Mutations in a minibinder designed against an archaeal phosphoesterase

The target was a phosphoesterase from Archaea, or possibly one domain of that enzyme. The binding site comprised the edge of a β-sheet, several neighbouring loops and a helical segment near the C-terminus. All structures and effects described here were predicted, and none rests on a binding measurement.

Target sequence: MRIGVVSDIHSNLEALNEVMKELKDCQKVLCAGDLVGYGPDPNEVIELLSRETEKGRFQAVMGNHDYAVVTGDTHGFSHLAREGVRWTRSVMKKEKIVFLRSLRKNLKISIGGITFSVFHGSPRNPLDEYVFPQTPQEILERFLKESGGKVLILGHTHVPMVRELKEGLVINPGSVGQPRDFDPRASFIVLEIKEGELEVNFRRVEYDVELTVEKISERGLPRELGERLLYGL

Starting binder, 79 residues: MKVRRKNEGMSFWAQVLEYGDAKIFEEFYEKVESFNSKQYAELAEFVEELKKKVKNLKEEELAEIFKELLAKLDEILKQ

The binder's N-terminal strand paired with the target's sheet, while its helices covered the loops and the C-terminal segment. Each mutant was made from, and compared with, the best design so far, called the incumbent.

M10Y altered a binder loop residue that lay against target Pro160, Met161 and Phe202. The mutation was predicted to be harmless but brought no gain, so it was not kept. Tyrosine preserved these contacts and also reached target Val162, suggesting that the patch accepts either a flexible or an aromatic hydrophobic group.

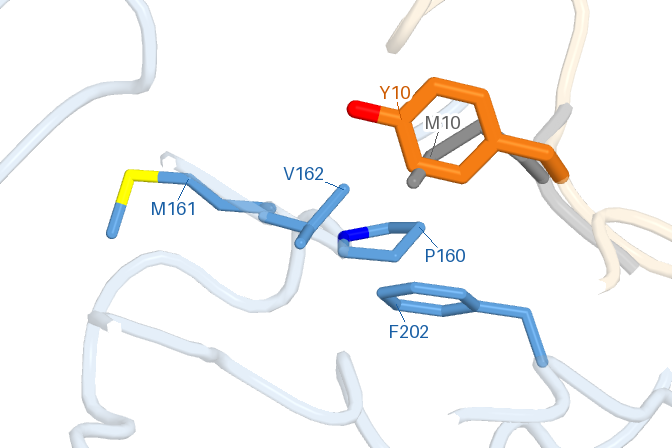
M10Y beside target Pro160, Met161, Val162 and Phe202, with the old side chain gray, the new one orange and target residues blue. Here and below, any dashes link polar atoms that lie close in one sampled model; the text follows the consensus of the predictions, so the two can differ.

In M1N/G20H/F28D, the binder's Met1 had rested on target Ile114, Lys150 and Leu198, its Gly20 had grazed target Gln134, and its Phe28 had met target Phe182. The result was a large predicted loss, and the mutant was discarded. It could not be placed reliably on the target, so its contacts were unknown. Replacing hydrophobic anchors with polar groups was a plausible cause, although no single mutation could be blamed.

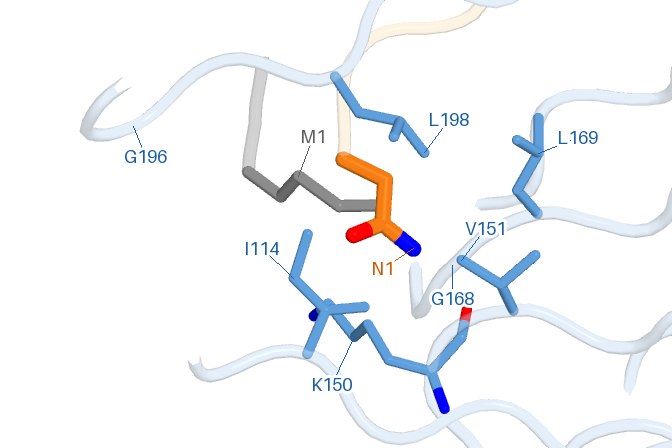
M1N laid onto the incumbent's pose, near target Ile114, Lys150, Val151 and Leu198.

M1Y/E26W/A41V changed Met1 again, together with the binder's Glu26, which touched target Tyr130 and Phe132, and Ala41, at the fringe of target Tyr231. Computed binding held steady, and the incumbent stayed. The new Tyr1 contacted target Ile114 and Gly196, tryptophan kept the glutamate's partners, and valine reached Tyr231. An aromatic ring could apparently stand in for methionine at the strand's tip.

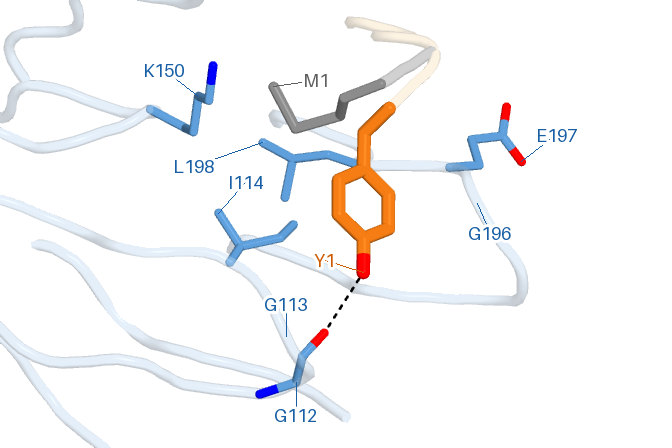
M1Y among target Ile114, Lys150, Gly196 and Leu198.

R5K/K6S/A44Y involved the binder's Arg5, next to target Val162, and Ala44, against target Tyr231. Between these in sequence, Lys6 formed a salt bridge with target Glu199, touched Asn201 and made backbone hydrogen bonds to Val200 and Phe202. There was no predicted gain or loss, and the mutations were set aside. Lys5 still met Val162, and Tyr44 spanned target Phe182 and Tyr231. Serine lost the salt bridge but kept the backbone bonds, which probably mattered more.

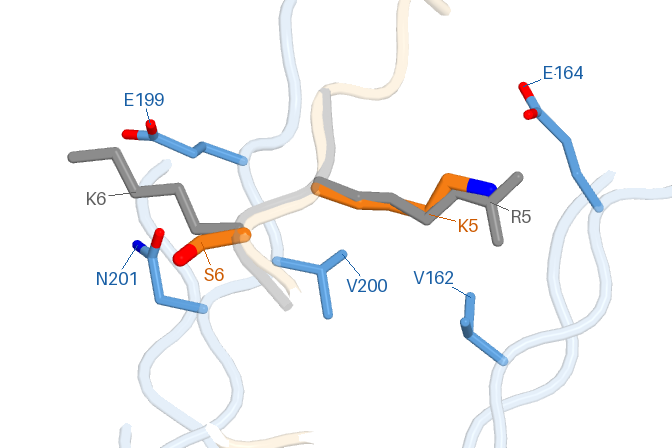
R5K and K6S opposite target Val162, Glu164, Glu199, Val200 and Asn201.

G20T added a side chain to the binder loop that skirted target Gln134. It was predicted to be harmless and was not adopted. Threonine made only the same glancing contact, consistent with a position on the rim of the interface.

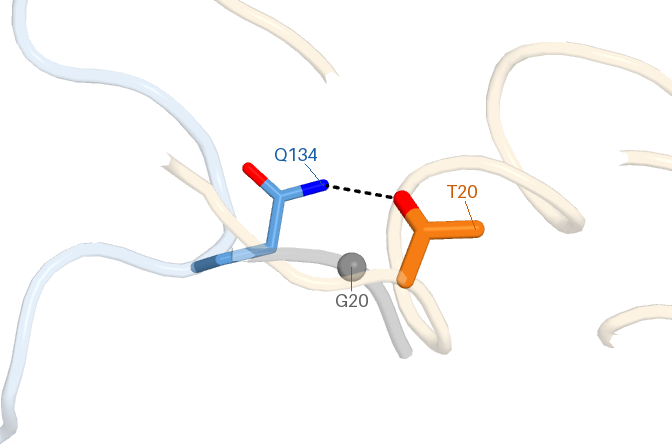
G20T near target Gln134.

M1K/L17E/F25V replaced the binder's Met1, Leu17 and Phe25. The leucine had contacted target Val159 and bonded through its backbone to Gln134, and the phenylalanine had lain against target Phe132. Computed binding went down, and the incumbent was retained. Lys1 left the Ile114 patch, Glu17 kept the backbone bond but lost Val159, and Val25 still touched Phe132. The binder's Arg4 also lost its backbone pairing with target Leu198. Charges at formerly hydrophobic contacts may have loosened the interface, though the smaller valine could have contributed.

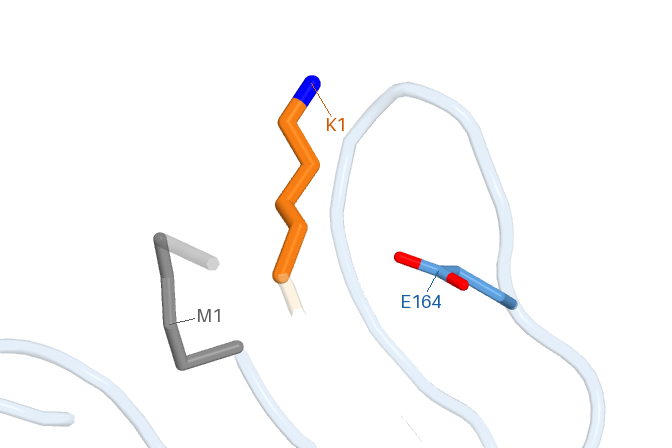
M1K near target Glu164, with the old binder laid onto the new pose.

G20Q returned to the binder glycine beside target Gln134. Computed binding was essentially unchanged, and glycine remained. Despite its greater length, glutamine made no more than marginal contact with Gln134, so it seemed to offer little there.

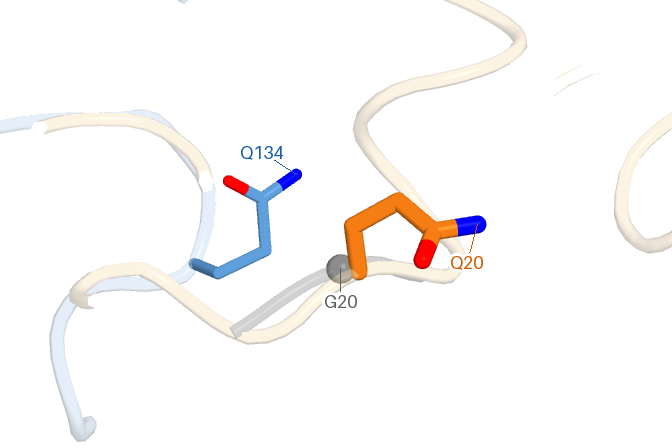
G20Q near target Gln134.

L17K/A44V/L69Y altered the binder's contacts with target Val159 and Gln134 (Leu17), Tyr231 (Ala44) and Phe182 (Leu69). The combination was predicted to be harmful and was dropped. Val44 and Tyr69 kept their partners, but Lys17 had no persistent contact, and the binder's Phe28 came away from Phe182. As with glutamate earlier, a charge at position 17 was a likely but unproven cause.

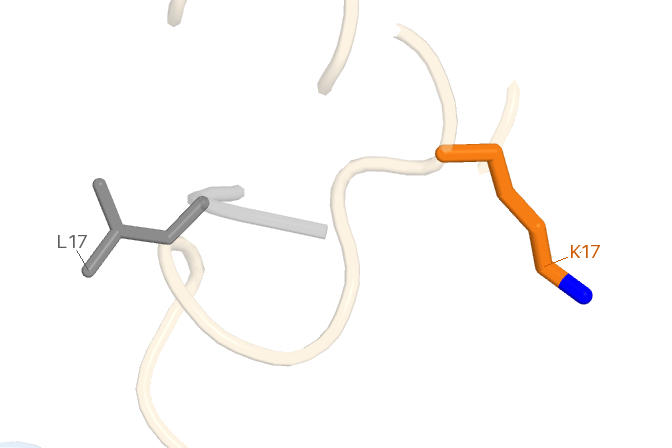
L17K, with the old binder laid onto the new pose and no target residue close enough to be drawn.

In V3E/L43N/K51R, the binder's Val3 had touched target Glu164 and Leu169, its Leu43 had met target Leu233, and its Lys51 had bonded to the backbone of target Phe182. A predicted loss followed, leaving the incumbent in place. None of the new side chains made more than fleeting contact, and the binder's Lys2 and Arg4 lost their backbone bonds to target Leu198. Glutamate may have been repelled by Glu164, fraying the strand, while asparagine was a poor substitute for a leucine-to-leucine contact.

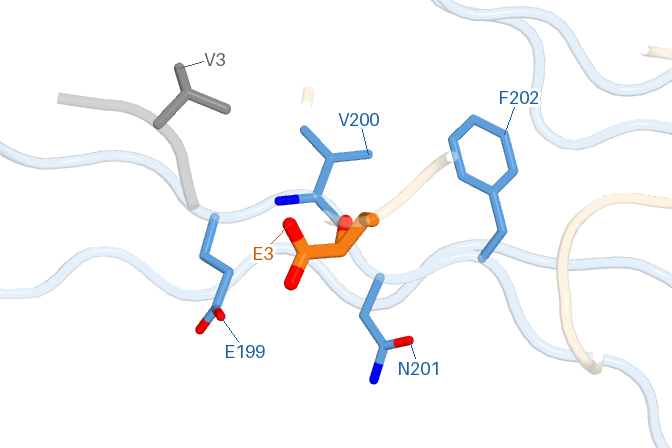
V3E near target Glu199, Val200, Asn201 and Phe202, with the old binder laid onto the new pose.

L17I/F28N/Y40W changed the binder's Leu17, against target Val159, and Phe28, against target Phe182. It also replaced Tyr40, which lay among target Glu224, Arg228 and Leu233 and hydrogen-bonded to Arg228. Computed binding fell, and the mutant was rejected. Isoleucine kept the leucine's contacts and added target Pro133. Asparagine lost touch with the target, and tryptophan retained the packing without the hydrogen bond. Either of these lost interactions could have accounted for the decline.

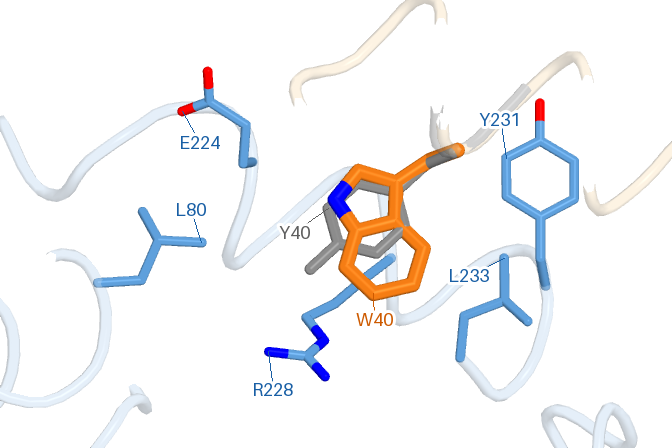
Y40W among target Leu80, Glu224, Arg228, Tyr231 and Leu233.

K6Y/A22E/A41W replaced the binder lysine paired with target Glu199, along with the peripheral Ala22, near target Phe132 and Gln134, and Ala41, near target Tyr231. The set was predicted to be harmless, without displacing the incumbent. Glu22 stayed marginal and Trp41 settled against Tyr231. Tyr6 kept the backbone bonds, again suggesting that the salt bridge was dispensable.

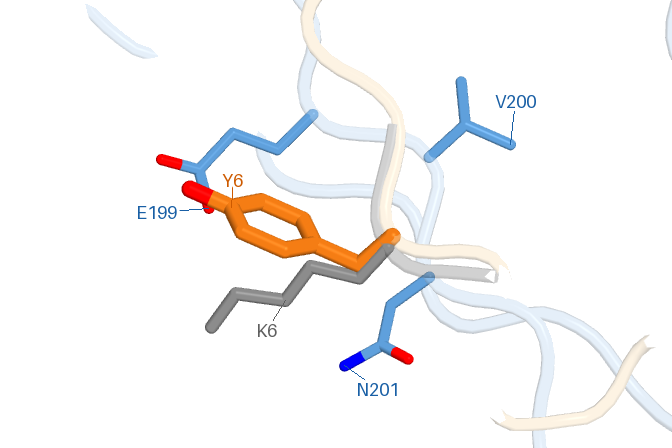
K6Y opposite target Glu199, Val200 and Asn201.

K2P/S11A/E33D affected the binder's Lys2, which touched target Glu197 and paired with Leu198, and Ser11, which hydrogen-bonded to target Asp181. It also shortened Glu33, which bonded to target Tyr38 and Ser78 and formed salt bridges with Arg180 and Arg228. Computed binding scarcely moved, and nothing was carried forward. Proline preserved the pairing, and alanine touched Asp181 without bonding to it. Aspartate gave up Tyr38 and Ser78 but held both arginines, so the charge was probably the useful feature.

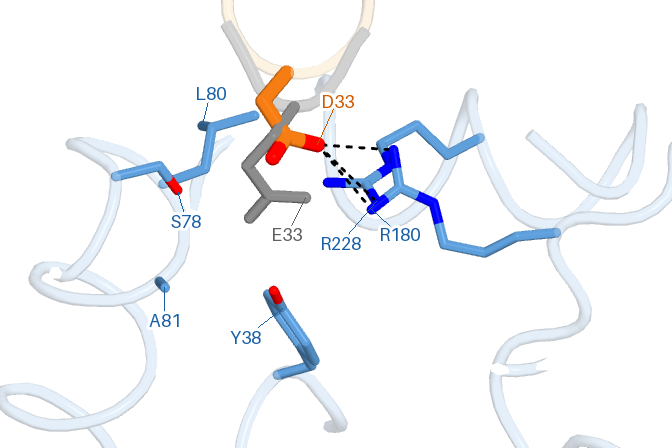
E33D among target Tyr38, Ser78, Arg180 and Arg228.

A44G removed the binder methyl group that rested on target Tyr231. The mutation was predicted to be helpful, and this mutant became the incumbent. Glycine only brushed target Tyr231 and Leu233. Elsewhere, the binder's Leu17 reached target Asp181, and its Tyr29 gained contact with target Tyr130 and a hydrogen bond to Arg180, while other contacts lapsed. The helices may have settled differently, but simple relief of crowding was a doubtful explanation, since the earlier mutant with tyrosine here had been tolerated.

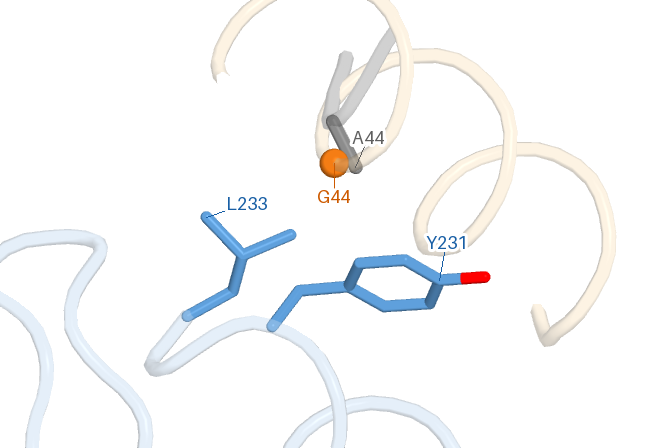
A44G beside target Tyr231 and Leu233.

K6M/E18D/V47I, made with Gly44 in place, changed the binder's Lys6, paired with target Glu199, Glu18, against target Pro133, and Val47, against target Phe182. Its predicted effect was neutral, and it was not kept. Met6 retained the backbone bonds without a salt bridge, Asp18 drew back from Pro133, and Ile47 still met Phe182. The preserved strand pairing and hydrophobic contact probably sufficed.

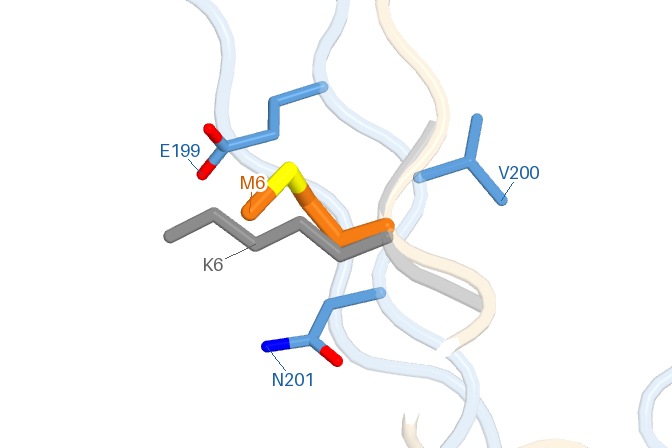
K6M opposite target Glu199, Val200 and Asn201.

L17I was then tested alone, at a binder leucine that now touched target Val159 and Asp181 and bonded through its backbone to Gln134. It was predicted to be harmless, and leucine stayed. Isoleucine lost Asp181 but kept the rest. Although the background differed, this pointed to F28N or Y40W as the source of the earlier loss.

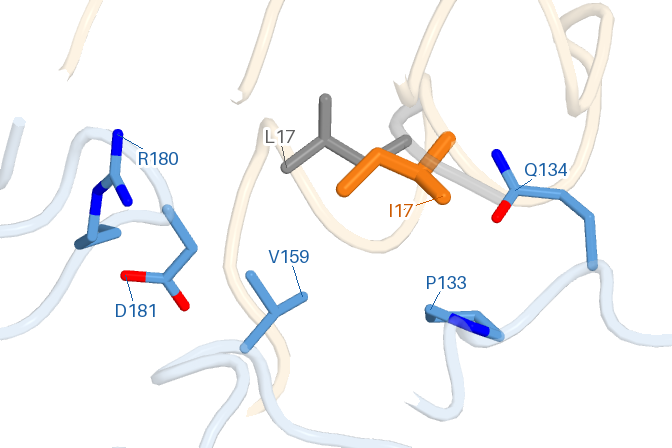
L17I among target Pro133, Gln134, Val159, Arg180 and Asp181.

G20T/F25L/E33D altered the binder's Gly20, near target Gln134, Phe25, against target Phe132 and Gln134, and Glu33, which engaged target Tyr38, Ser78, Arg180 and Arg228. Computed binding went up, and the mutant replaced the incumbent. Thr20 remained peripheral, Leu25 kept Phe132, and Asp33 kept both salt bridges. The binder's Glu18 took over from Leu17 in bonding to Gln134, and its Tyr29 gained target Val159 and a bond to the Arg180 backbone. G20T and E33D had appeared in neutral mutants before, but F25L was never isolated, so the gain could not be assigned to one mutation.

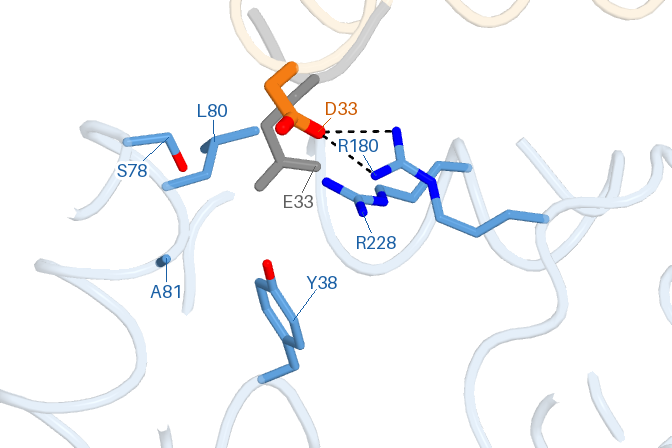
E33D with target Tyr38, Ser78, Arg180 and Arg228.

The best design overall thus carried G20T/F25L/E33D/A44G. It showed a large predicted gain over the start, and its interface was modelled with confidence.

Final binder: MKVRRKNEGMSFWAQVLEYTDAKILEEFYEKVDSFNSKQYAELGEFVEELKKKVKNLKEEELAEIFKELLAKLDEILKQ

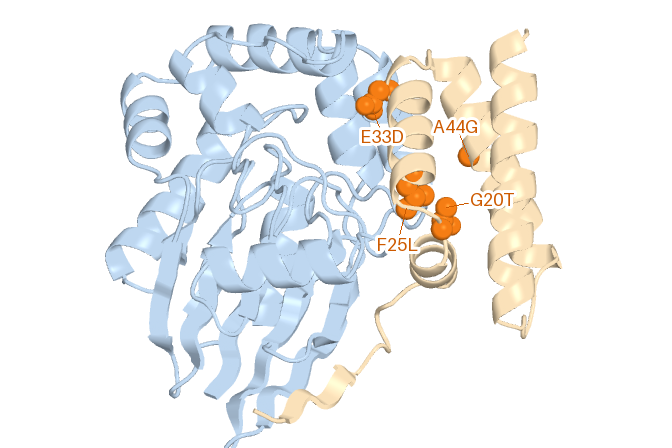
The final complex, with the target pale blue, the binder pale orange and side chains that differ from the start as orange spheres.

Taken together, the predictions favored a binder strand paired through its backbone with target Leu198, Val200 and Phe202, with methionine or tyrosine at position 1 and the small hydrophobic Val3. The side chain at position 6 could vary widely. Over the loops, they favored methionine or tyrosine at binder position 10 against target Pro160, leucine or isoleucine at 17 against Val159, and Leu25 against Phe132. Target Phe182 was surrounded by the binder's Trp13, Leu17, Phe28, Val47 and Leu69; of these, Trp13 was never varied, nor was the nearby Tyr29.

Toward the target's C-terminus, the favored arrangement had an acidic residue at binder position 33 bridging target Arg180 and Arg228, Tyr40 bonding to Arg228, Leu43 against Leu233, and glycine at 44. Added bulk at binder positions 41 and 44 brought no predicted gain. The changes to avoid appeared to be charged or small polar residues at binder positions 1, 3, 17, 28 and 43: every mutant carrying one was a predicted loss, although each was tested only alongside other mutations.